# Notebook: a minibinder against a DUF4440 domain-containing protein

The target is a DUF4440 domain-containing protein from Alphaproteobacteria; the chain used may be one domain of it. The binder is a 63-residue minibinder. Every structure here is computed, and every verdict on binding is a prediction read from the modelled interface, not a measurement.

Target sequence: MTTKREILDLERKFWTTMAGGEHQQSAGLLTSKAAMTGPMGTHTFSPSEYIKMSEGSSFSIENWAMSEEDVFFPTPDSAVCIYRVKQSVKNGGKTEKMDTMDTSVWVRDGDGWKCALHTEMPNQTH

Starting binder sequence: MKKEGDQLFYAYDKDGKEIEVYVSNDKKEIRKIIKAVLSGELAPATPEFWFFLQMQSLILLQQ

Modelled complex:
């Protein structure tokens, strides 16, 4: 039986490996078709496309902090992870800050879980 | 035209022709590119351009 803590650990592993530039490890946590949604719309990608996108990115995460976490299981094989995240990213020698409400959908894949969808929305609360 | 500090991306114009898009750090210029994409005047041709615009839009909405 998978616990809320196990899903949160997977979410944090994704952030840790993403921030550390370990793109193969991050991609290993994705379903074969994954999606990202944000202000510019939704994009789908494979794990190999994720790696190419990440290697080509000018952004690098300097630090991140989650808060307001919750996890629920709509079915035994699906988990919804919601949280606030504050991050500092470096781009072209400048540090930029982001404060977002994020959602991830994890699905069971054998004995483990893979992330199928990640969304980010600007946090409107101050 | 490429300028110092600019980042090169690829997009499709409204006629479907692939073009080079040079993006500076100027937030006014980035907002114009975002508006062009949202209106359909420009379509990012690569995942890295989509990701760049997603990140920039999140940053700009915090300001």
């Amino acid at each position: 039986m998978t616990t809320k803590r196990e899903i949160l650990d997977l979410e944090r592993k994704f952030w840790t490996t993403m921030a550390g530039g370990e793109h193969q490890q991050s991609a290993g946590l994705l379903t074969s078709k994954a999606a990202m949604t944000g202000p510019m719309g939704t994009h789908t990608f494979s794990p190999s496309e994720y790696i190419k996108m990440s290697e080509g990115s000018s952004f690098s995460i300097e630090n991140w902090a989650m808060s307001e976490e919750d996890v629920f299981f709509p079915t035994p094989d699906s988990a919804v992870c919601i949280y606030r995240v504050k991050q500092s990213v470096k781009n072209g020698g400048k540090t930029e800050k982001m404060d977002t409400m994020d959602t991830s959908v994890w699905v069971r894949d054998g004995d483990g879980w893979k992330c199928a969808l990640h969304t980010e929305m600007p946090n409107q609360t101050h | 035209m490429k300028k110092e500090g600019d980042q090169l991306f690829y997009a499709y114009d409204k006629d479907g022709k692939e073009i080079e898009v040079y993006v500076s750090n100027d937030k006014k210029e980035i907002r114009k590119i975002i508006k062009a994409v949202l209106s359909g005047e420009l379509a990012p041709a690569t995942p890295e351009f989509w990701f760049f615009l997603q990140m920039q839009s999140l940053i700009l909405l915090q300001q």

The site is largely greasy. The target's Met36, Met40, Met53, Phe59 and Met98 offer nonpolar surface, with Pro39 and Pro122 beside them. Charge lies around this surface: Glu49, Glu96, Asp99 and Glu120 are acidic, Lys94 and Lys97 basic. The binder's second helix, roughly residues 47 to 62, supplies most of the contacts. Its first helix adds Ile34, Val37 and Leu38 against the target's Met40, and Lys27 in a salt bridge with the target's Glu96. This starting design is the first baseline.

## Tryptophan 50 to tyrosine, phenylalanine 52 to glutamine

Both edits are on helix 2. In the baseline, Trp50 covers the target's Met40 and His43, while Phe52 lies against the target's Phe59.

The double mutant is predicted to grip the target about as tightly, so the baseline stays. Tyr50 keeps His43 but loses Met40. Gln52 still rests on Phe59 and adds a hydrogen bond to the target's Ser58. Perhaps the new polar contact offsets the lost nonpolar one.

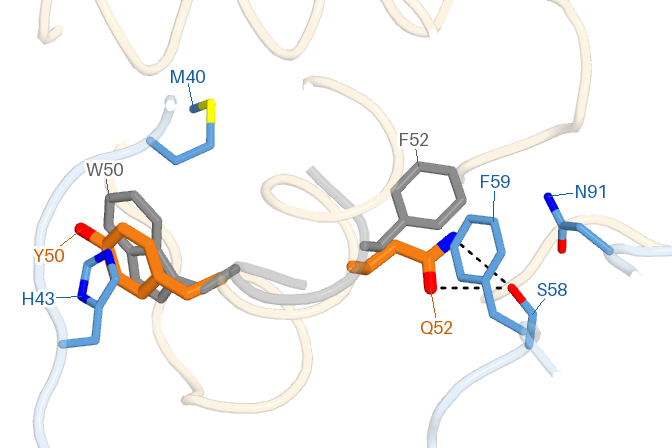
Tryptophan 50 to tyrosine and phenylalanine 52 to glutamine, near the target's Met40, His43, Ser58, Phe59 and Asn91; old side chains gray, new ones orange, target residues blue. Throughout, dashed lines are the polar contacts of just the one model drawn; the description keeps to bonds found in a majority of the models.

## Isoleucine 34 to valine, isoleucine 59 to leucine

Ile34, on helix 1, touches the target's Met40. Ile59, on helix 2, sits among the target's Phe59, Glu96 and Met98.

What happens to predicted binding with this pair is that it stays put, and the baseline is unchanged. Val34 and Leu59 keep the same contacts, as might be expected when one aliphatic side chain replaces another of similar size.

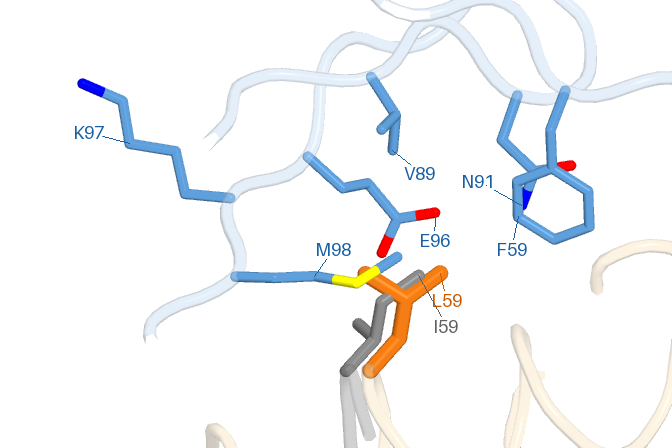
Isoleucine 59 to leucine, with the target's Phe59, Glu96 and Met98 among the residues drawn.

## Leucine 53 to phenylalanine, glutamine 63 to aspartate

Leu53, on helix 2, lies against the target's Met40. Gln63, at the chain's end, has only a glancing contact with the target's Glu96.

Predicted binding of the target deteriorates after these edits, and the baseline stays. Phe53 all but loses Met40, and Asp63 finds no lasting partner, although the neighboring Gln62 gains a hydrogen bond to the backbone of the target's Lys97. The larger ring may fit poorly at position 53, but the pair does not isolate it.

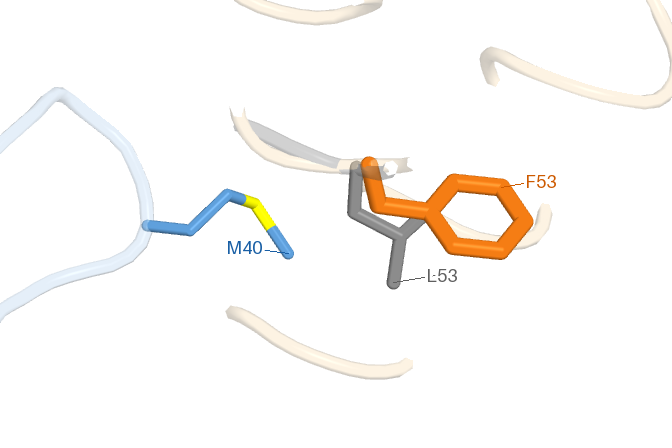
Leucine 53 to phenylalanine, beside the target's Met40.

## Leucine 53 to phenylalanine, glutamine 54 to valine, serine 57 to threonine

The same phenylalanine returns with two new partners. Gln54 touches the target's Gly38 and Met40, and its side chain hydrogen-bonds to the backbone of Met40 and Gly41. Ser57 rests on the target's Pro39 and Met40.

The thing to know about this triple mutant is that it is predicted to weaken the interaction with the target severely. The baseline holds. The model offers no trustworthy placement, so there are no new contacts to interpret. Valine cannot make glutamine's side-chain hydrogen bonds, which may contribute, but the blame cannot be divided among the three edits.

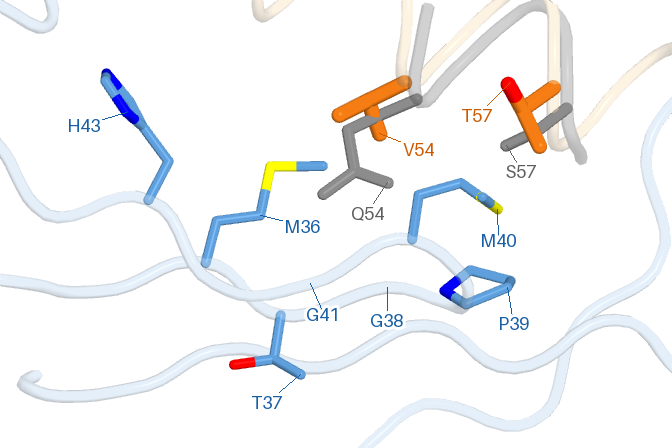
Glutamine 54 to valine and serine 57 to threonine, with the target's Gly38, Pro39, Met40 and Gly41 among the residues drawn.

## Isoleucine 34 to phenylalanine, isoleucine 59 to leucine

Leucine 59 is tried again, now with phenylalanine at position 34. The old residues touch the target's Met40 (Ile34) and its Phe59, Glu96 and Met98 (Ile59).

The consequence for complex formation is a predicted loss, and the baseline stays. Both edited positions keep their contacts, and Pro47 gains the target's Glu49, but the binder's Phe52 comes away from the target's Phe59. The earlier mutant with valine 34 and the same leucine 59 held level, so the phenylalanine is the likelier problem, perhaps because of its bulk.

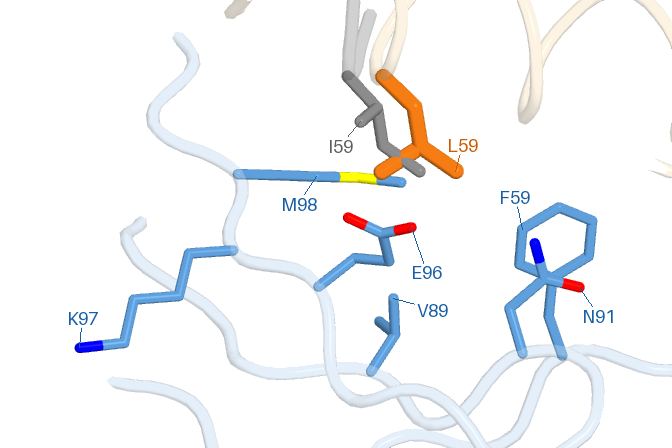
Isoleucine 59 to leucine, with the target's Phe59, Glu96 and Met98 among the residues drawn.

## Asparagine 25 to glutamine, methionine 55 to aspartate, leucine 61 to valine

Asn25, in a loop, only grazes the target's Gly92. On helix 2, Met55 lies on the target's Phe59 and Met98, and Leu61 on its Pro39 and Pro122.

Versus the baseline, this variant is probably an equally good binder, and nothing is carried forward. Gln25 grazes Asn91 and Gly92. Asp55 keeps its neighbors but comes near the like-charged Glu120 of the target. Val61 keeps only Pro122, and Gln54 loses its bond to Gly41. These contacts do not explain why the result is level.

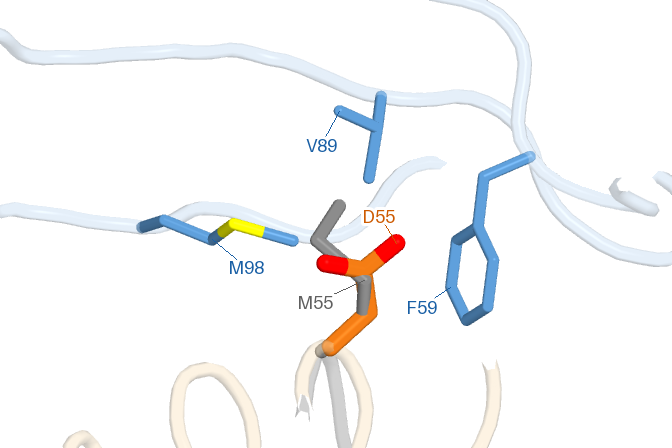
Methionine 55 to aspartate, near the target's Phe59, Val89 and Met98.

## Phenylalanine 52 to tyrosine, leucine 61 to alanine

Phe52 covers the target's Phe59; Leu61 touches the target's Pro39 and Pro122.

The double mutant is predicted to grip the target more tightly, and it becomes the baseline. Tyr52 stays on Phe59, and Ala61 keeps Pro122 while giving up Pro39. Tyrosine retains the aromatic ring and adds a polar hydroxyl, which may suit a partly exposed spot, but the gain belongs to the pair.

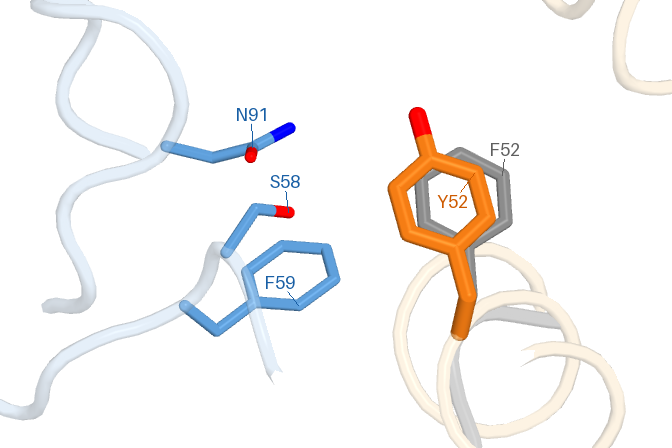
Phenylalanine 52 to tyrosine, near the target's Ser58, Phe59 and Asn91.

## Proline 47 to aspartate, leucine 58 to isoleucine

Pro47, at the start of helix 2, touches the target's Met53. Leu58, near the helix's far end, lies among the target's Pro39, Met98, Glu120 and Pro122.

What happens to predicted binding with this pair is that it goes up, and the mutant becomes the baseline. Asp47 hydrogen-bonds to the target's His43 and keeps Met53, despite the like charge of nearby Glu49. Ile58 keeps all its neighbors and adds Thr100. The new polar partner and the wider nonpolar contact may both help; neither is isolated.

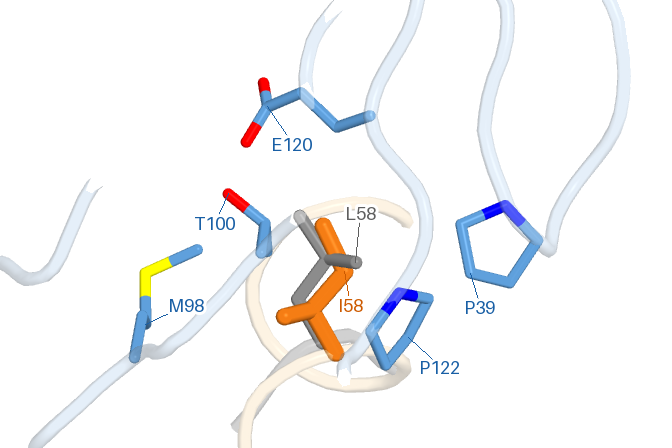
Leucine 58 to isoleucine, among the target's Pro39, Met98, Thr100, Glu120 and Pro122.

## Methionine 55 to arginine, glutamine 62 to arginine

Met55 now touches the target's Phe59, Val89 and Met98. Gln62 hydrogen-bonds through its side chain to the backbone of the target's Asp99 and Asn123, and rests on Asp99 and Pro122.

Predicted binding remains comparable, so the baseline stays. Arg55 forms a salt bridge with the target's Glu120 but loses Val89. Arg62 gives up its hydrogen bonds and lies against Lys97 and Met98. A new ionic contact may be paying for the lost ones.

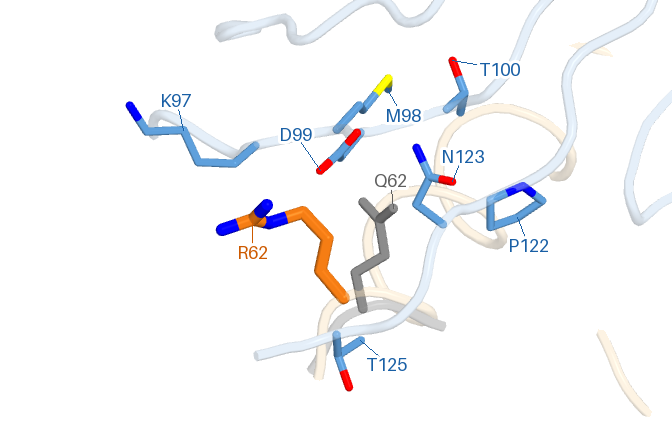
Glutamine 62 to arginine, with the target's Lys97, Met98, Asp99 and Asn123 among the residues drawn.

## Leucine 38 to methionine, glutamine 62 to asparagine

Leu38, on helix 1, touches the target's Met40. Gln62 has the Asp99, Pro122 and Asn123 contacts just described.

The thing to know about this pair is that it is predicted to leave the interaction with the target alone. The baseline stays. Met38 keeps Met40. Asn62 keeps both backbone hydrogen bonds and loses only Pro122, which fits a shorter side chain with the same amide group.

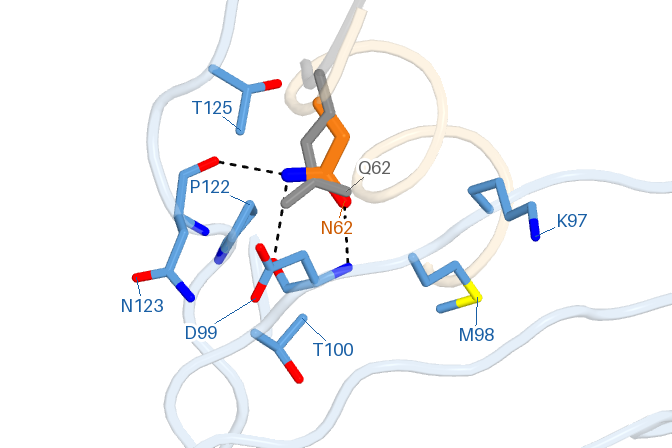
Glutamine 62 to asparagine, with the target's Asp99, Pro122 and Asn123 among the residues drawn.

## Lysine 27 to glutamate, leucine 53 to glutamate

Lys27, on helix 1, sits close to the like-charged Lys94 of the target. Leu53 lies against the target's Met40.

The consequence for complex formation is a large predicted loss; the baseline stays. No dependable pose emerges, so no new contacts can be read. A charged glutamate is a poor match for the nonpolar Met40, a plausible reason, though the two edits are not separated.

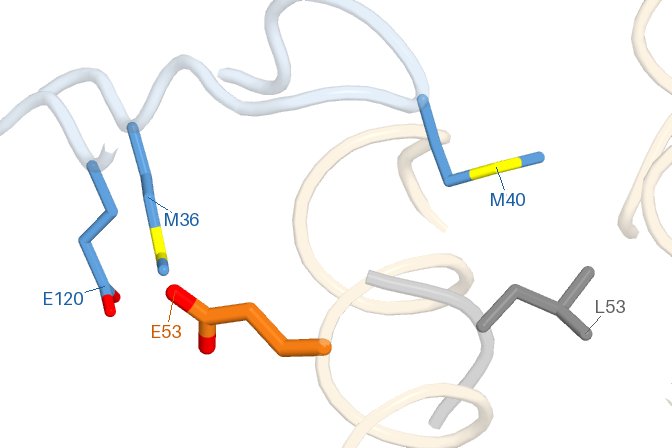
Leucine 53 to glutamate, laid onto the earlier design's pose, near the target's Met36, Met40 and Glu120.

## Leucine 38 to methionine, isoleucine 59 to aspartate

Methionine 38 returns, again replacing a leucine that touches the target's Met40. Ile59 sits among the target's Phe59, Glu96 and Met98.

Versus the baseline, this variant is probably much the weaker binder, and it is dropped. Met38 keeps Met40, but Asp59 loses Phe59 and Met98 and is left beside the like-charged Glu96. Since methionine 38 also appears in a mutant that holds level, the aspartate is the likelier cause.

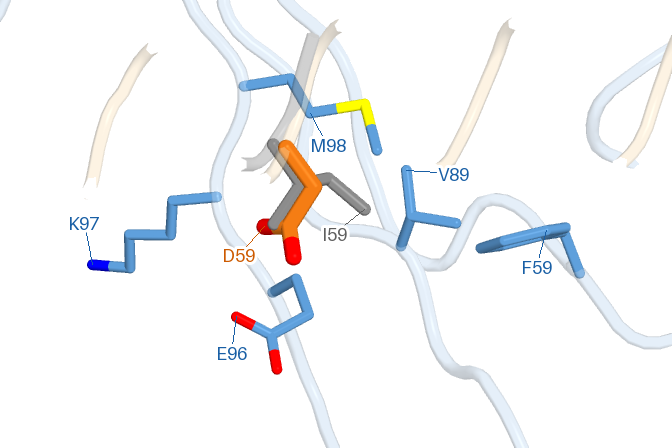
Isoleucine 59 to aspartate, with the target's Phe59, Glu96 and Met98 among the residues drawn.

## Asparagine 25 to glutamine, glutamine 54 to asparagine, glutamine 62 to asparagine

Asn25 has no steady contact in the baseline. Gln54 touches the target's Gly38 and hydrogen-bonds to the backbone of Met40. Gln62 holds the backbone of the target's Asp99 and Asn123.

The triple mutant is predicted to grip the target more tightly and becomes the baseline. Asn54 keeps its backbone bond and adds one to the target's Glu120; Asn62 keeps both of its own. Gln25 makes only faint contacts, while Trp50 gains a hydrogen bond to the backbone of Met40. The added polar contacts may explain the gain, which the three edits share.

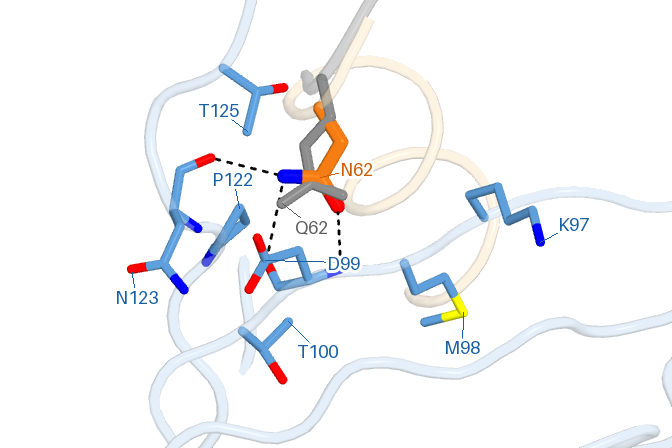
Glutamine 62 to asparagine, with the target's Asp99, Pro122 and Asn123 among the residues drawn.

## Isoleucine 34 to methionine, tyrosine 52 to serine, isoleucine 58 to tyrosine

Ile34 touches the target's Met40, Tyr52 its Phe59, and Ile58 its Pro39, Met98, Thr100, Glu120 and Pro122.

What happens to predicted binding with this trio is that it goes down sharply, so the baseline stays. Met34 keeps Met40, and Tyr58 keeps its neighbors and even gains a hydrogen bond to Glu120. Ser52, however, nearly loses Phe59. The missing aromatic ring may matter most, but the edits are not separated.

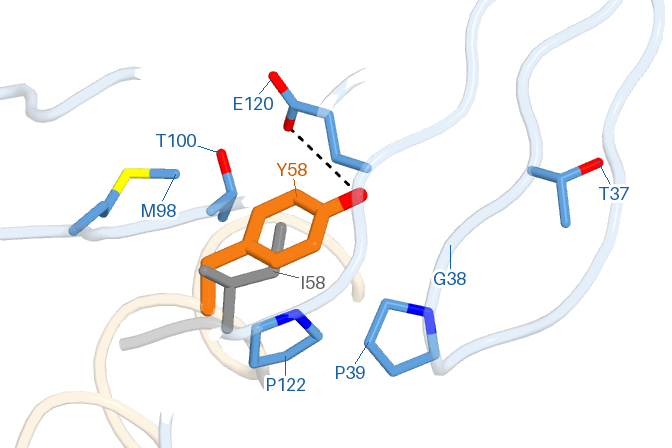
Isoleucine 58 to tyrosine, with the target's Pro39, Met98, Glu120 and Pro122 among the residues drawn.

## Glutamate 18 to lysine, serine 57 to alanine

Glu18, on a strand, has no steady contact with the target. Ser57 rests on the target's Pro39 and Met40.

Predicted binding remains comparable, and the baseline stays. Lys18 is equally uninvolved, and Ala57 keeps both neighbors. Serine's hydroxyl makes no recorded hydrogen bond to the target, so its loss may cost little.

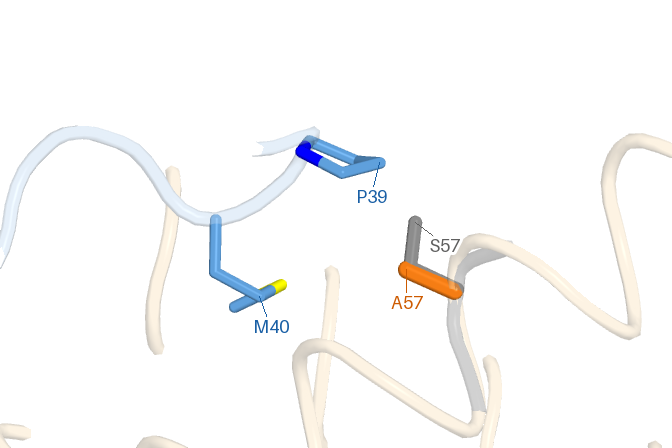
Serine 57 to alanine, against the target's Pro39 and Met40.

## Aspartate 47 to glutamine, phenylalanine 51 to leucine, tyrosine 52 to histidine

Asp47 bonds to the target's His43 and touches Met53. Phe51 lies on the target's Met36, Met53 and Ser57, and Tyr52 on its Phe59.

This trio is predicted to leave the interaction with the target alone, so the baseline stays. Gln47 keeps the His43 bond and adds one to the backbone of the target's Thr44. Leu51 loses only Ser57, and His52 still covers Phe59. Similar contacts fit a level result.

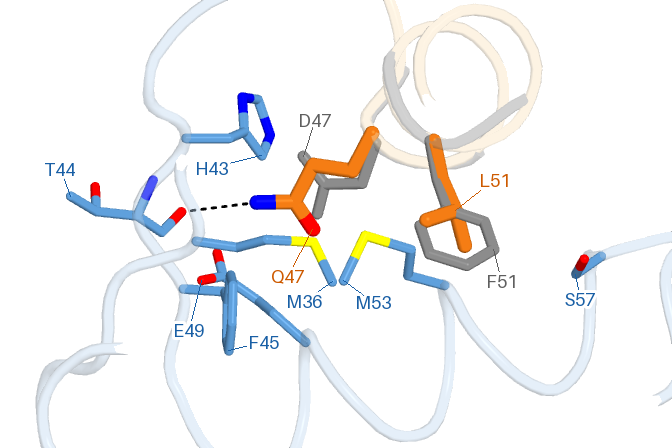
Aspartate 47 to glutamine and phenylalanine 51 to leucine, with the target's Met36, His43, Thr44 and Met53 among the residues drawn.

## Methionine 55 to lysine, glutamine 56 to glutamate

Met55 touches the target's Phe59, Val89 and Met98; Gln56 touches Phe59.

The consequence for complex formation is no predicted difference, and the baseline stays. Lys55 and Glu56 both keep Phe59, but Val89 and Met98 are lost from position 55. Elsewhere, Trp50 reaches the target's Gly41 and Thr42, and Tyr52 hydrogen-bonds to its Asn91, which may compensate.

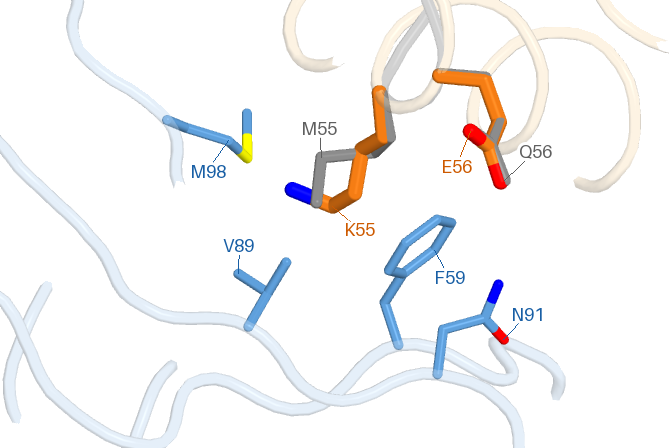
Methionine 55 to lysine and glutamine 56 to glutamate, near the target's Phe59, Val89, Asn91 and Met98.

## The best design

The overall best is the mutant that brings in Gln25, Asn54 and Asn62, on top of Tyr52, Ala61, Asp47 and Ile58. Its predicted binding is far better than the starting design's, and its modelled interface is confident.

Final binder sequence: MKKEGDQLFYAYDKDGKEIEVYVSQDKKEIRKIIKAVLSGELAPATDEFWFYLNMQSIILANQ

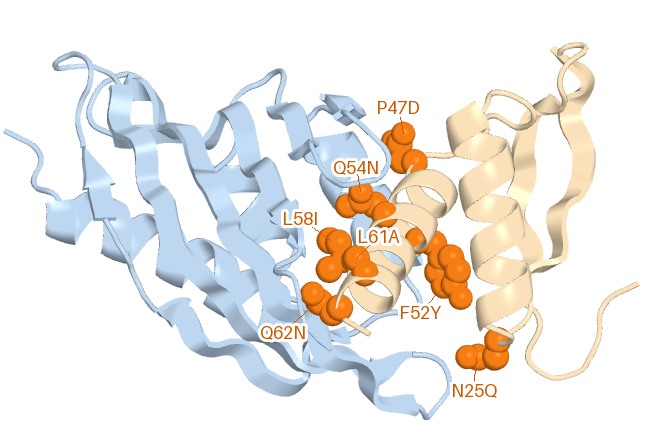
The whole final complex, target pale blue and binder pale orange, with the side chains that differ from the start as orange spheres.

## What this target wants from a binder

The predictions favor a second helix that lays a nonpolar face on the target's methionines, Phe59 and prolines, with polar groups at its margins. Position 53 favors leucine against Met40: the mutants with phenylalanine or glutamate there all fall, though always alongside other edits. Position 59 favors an aliphatic side chain; leucine is tolerated, while aspartate beside Glu96 probably is not. At position 58, isoleucine is part of a gain and tyrosine part of a large loss.

Position 52 favors a side chain that keeps hold of Phe59. Tyrosine belongs to a gain, glutamine and histidine to level results, and serine to a large loss. On helix 1, position 34 accepts valine but probably not phenylalanine.

Polar side chains suit positions 47, 54 and 62. Aspartate or glutamine at 47 can reach His43, and asparagine at 54 and 62 can hold the target's backbone. Valine at 54 appears only in a failed trio, so the case against it is suggestive. Position 55 is forgiving, since aspartate, arginine and lysine all sit in level mutants, and alanine serves at 57. What to avoid, on these predictions, is acid facing Met40 or Glu96, and extra bulk where helix 1 or Leu53 meets Met40.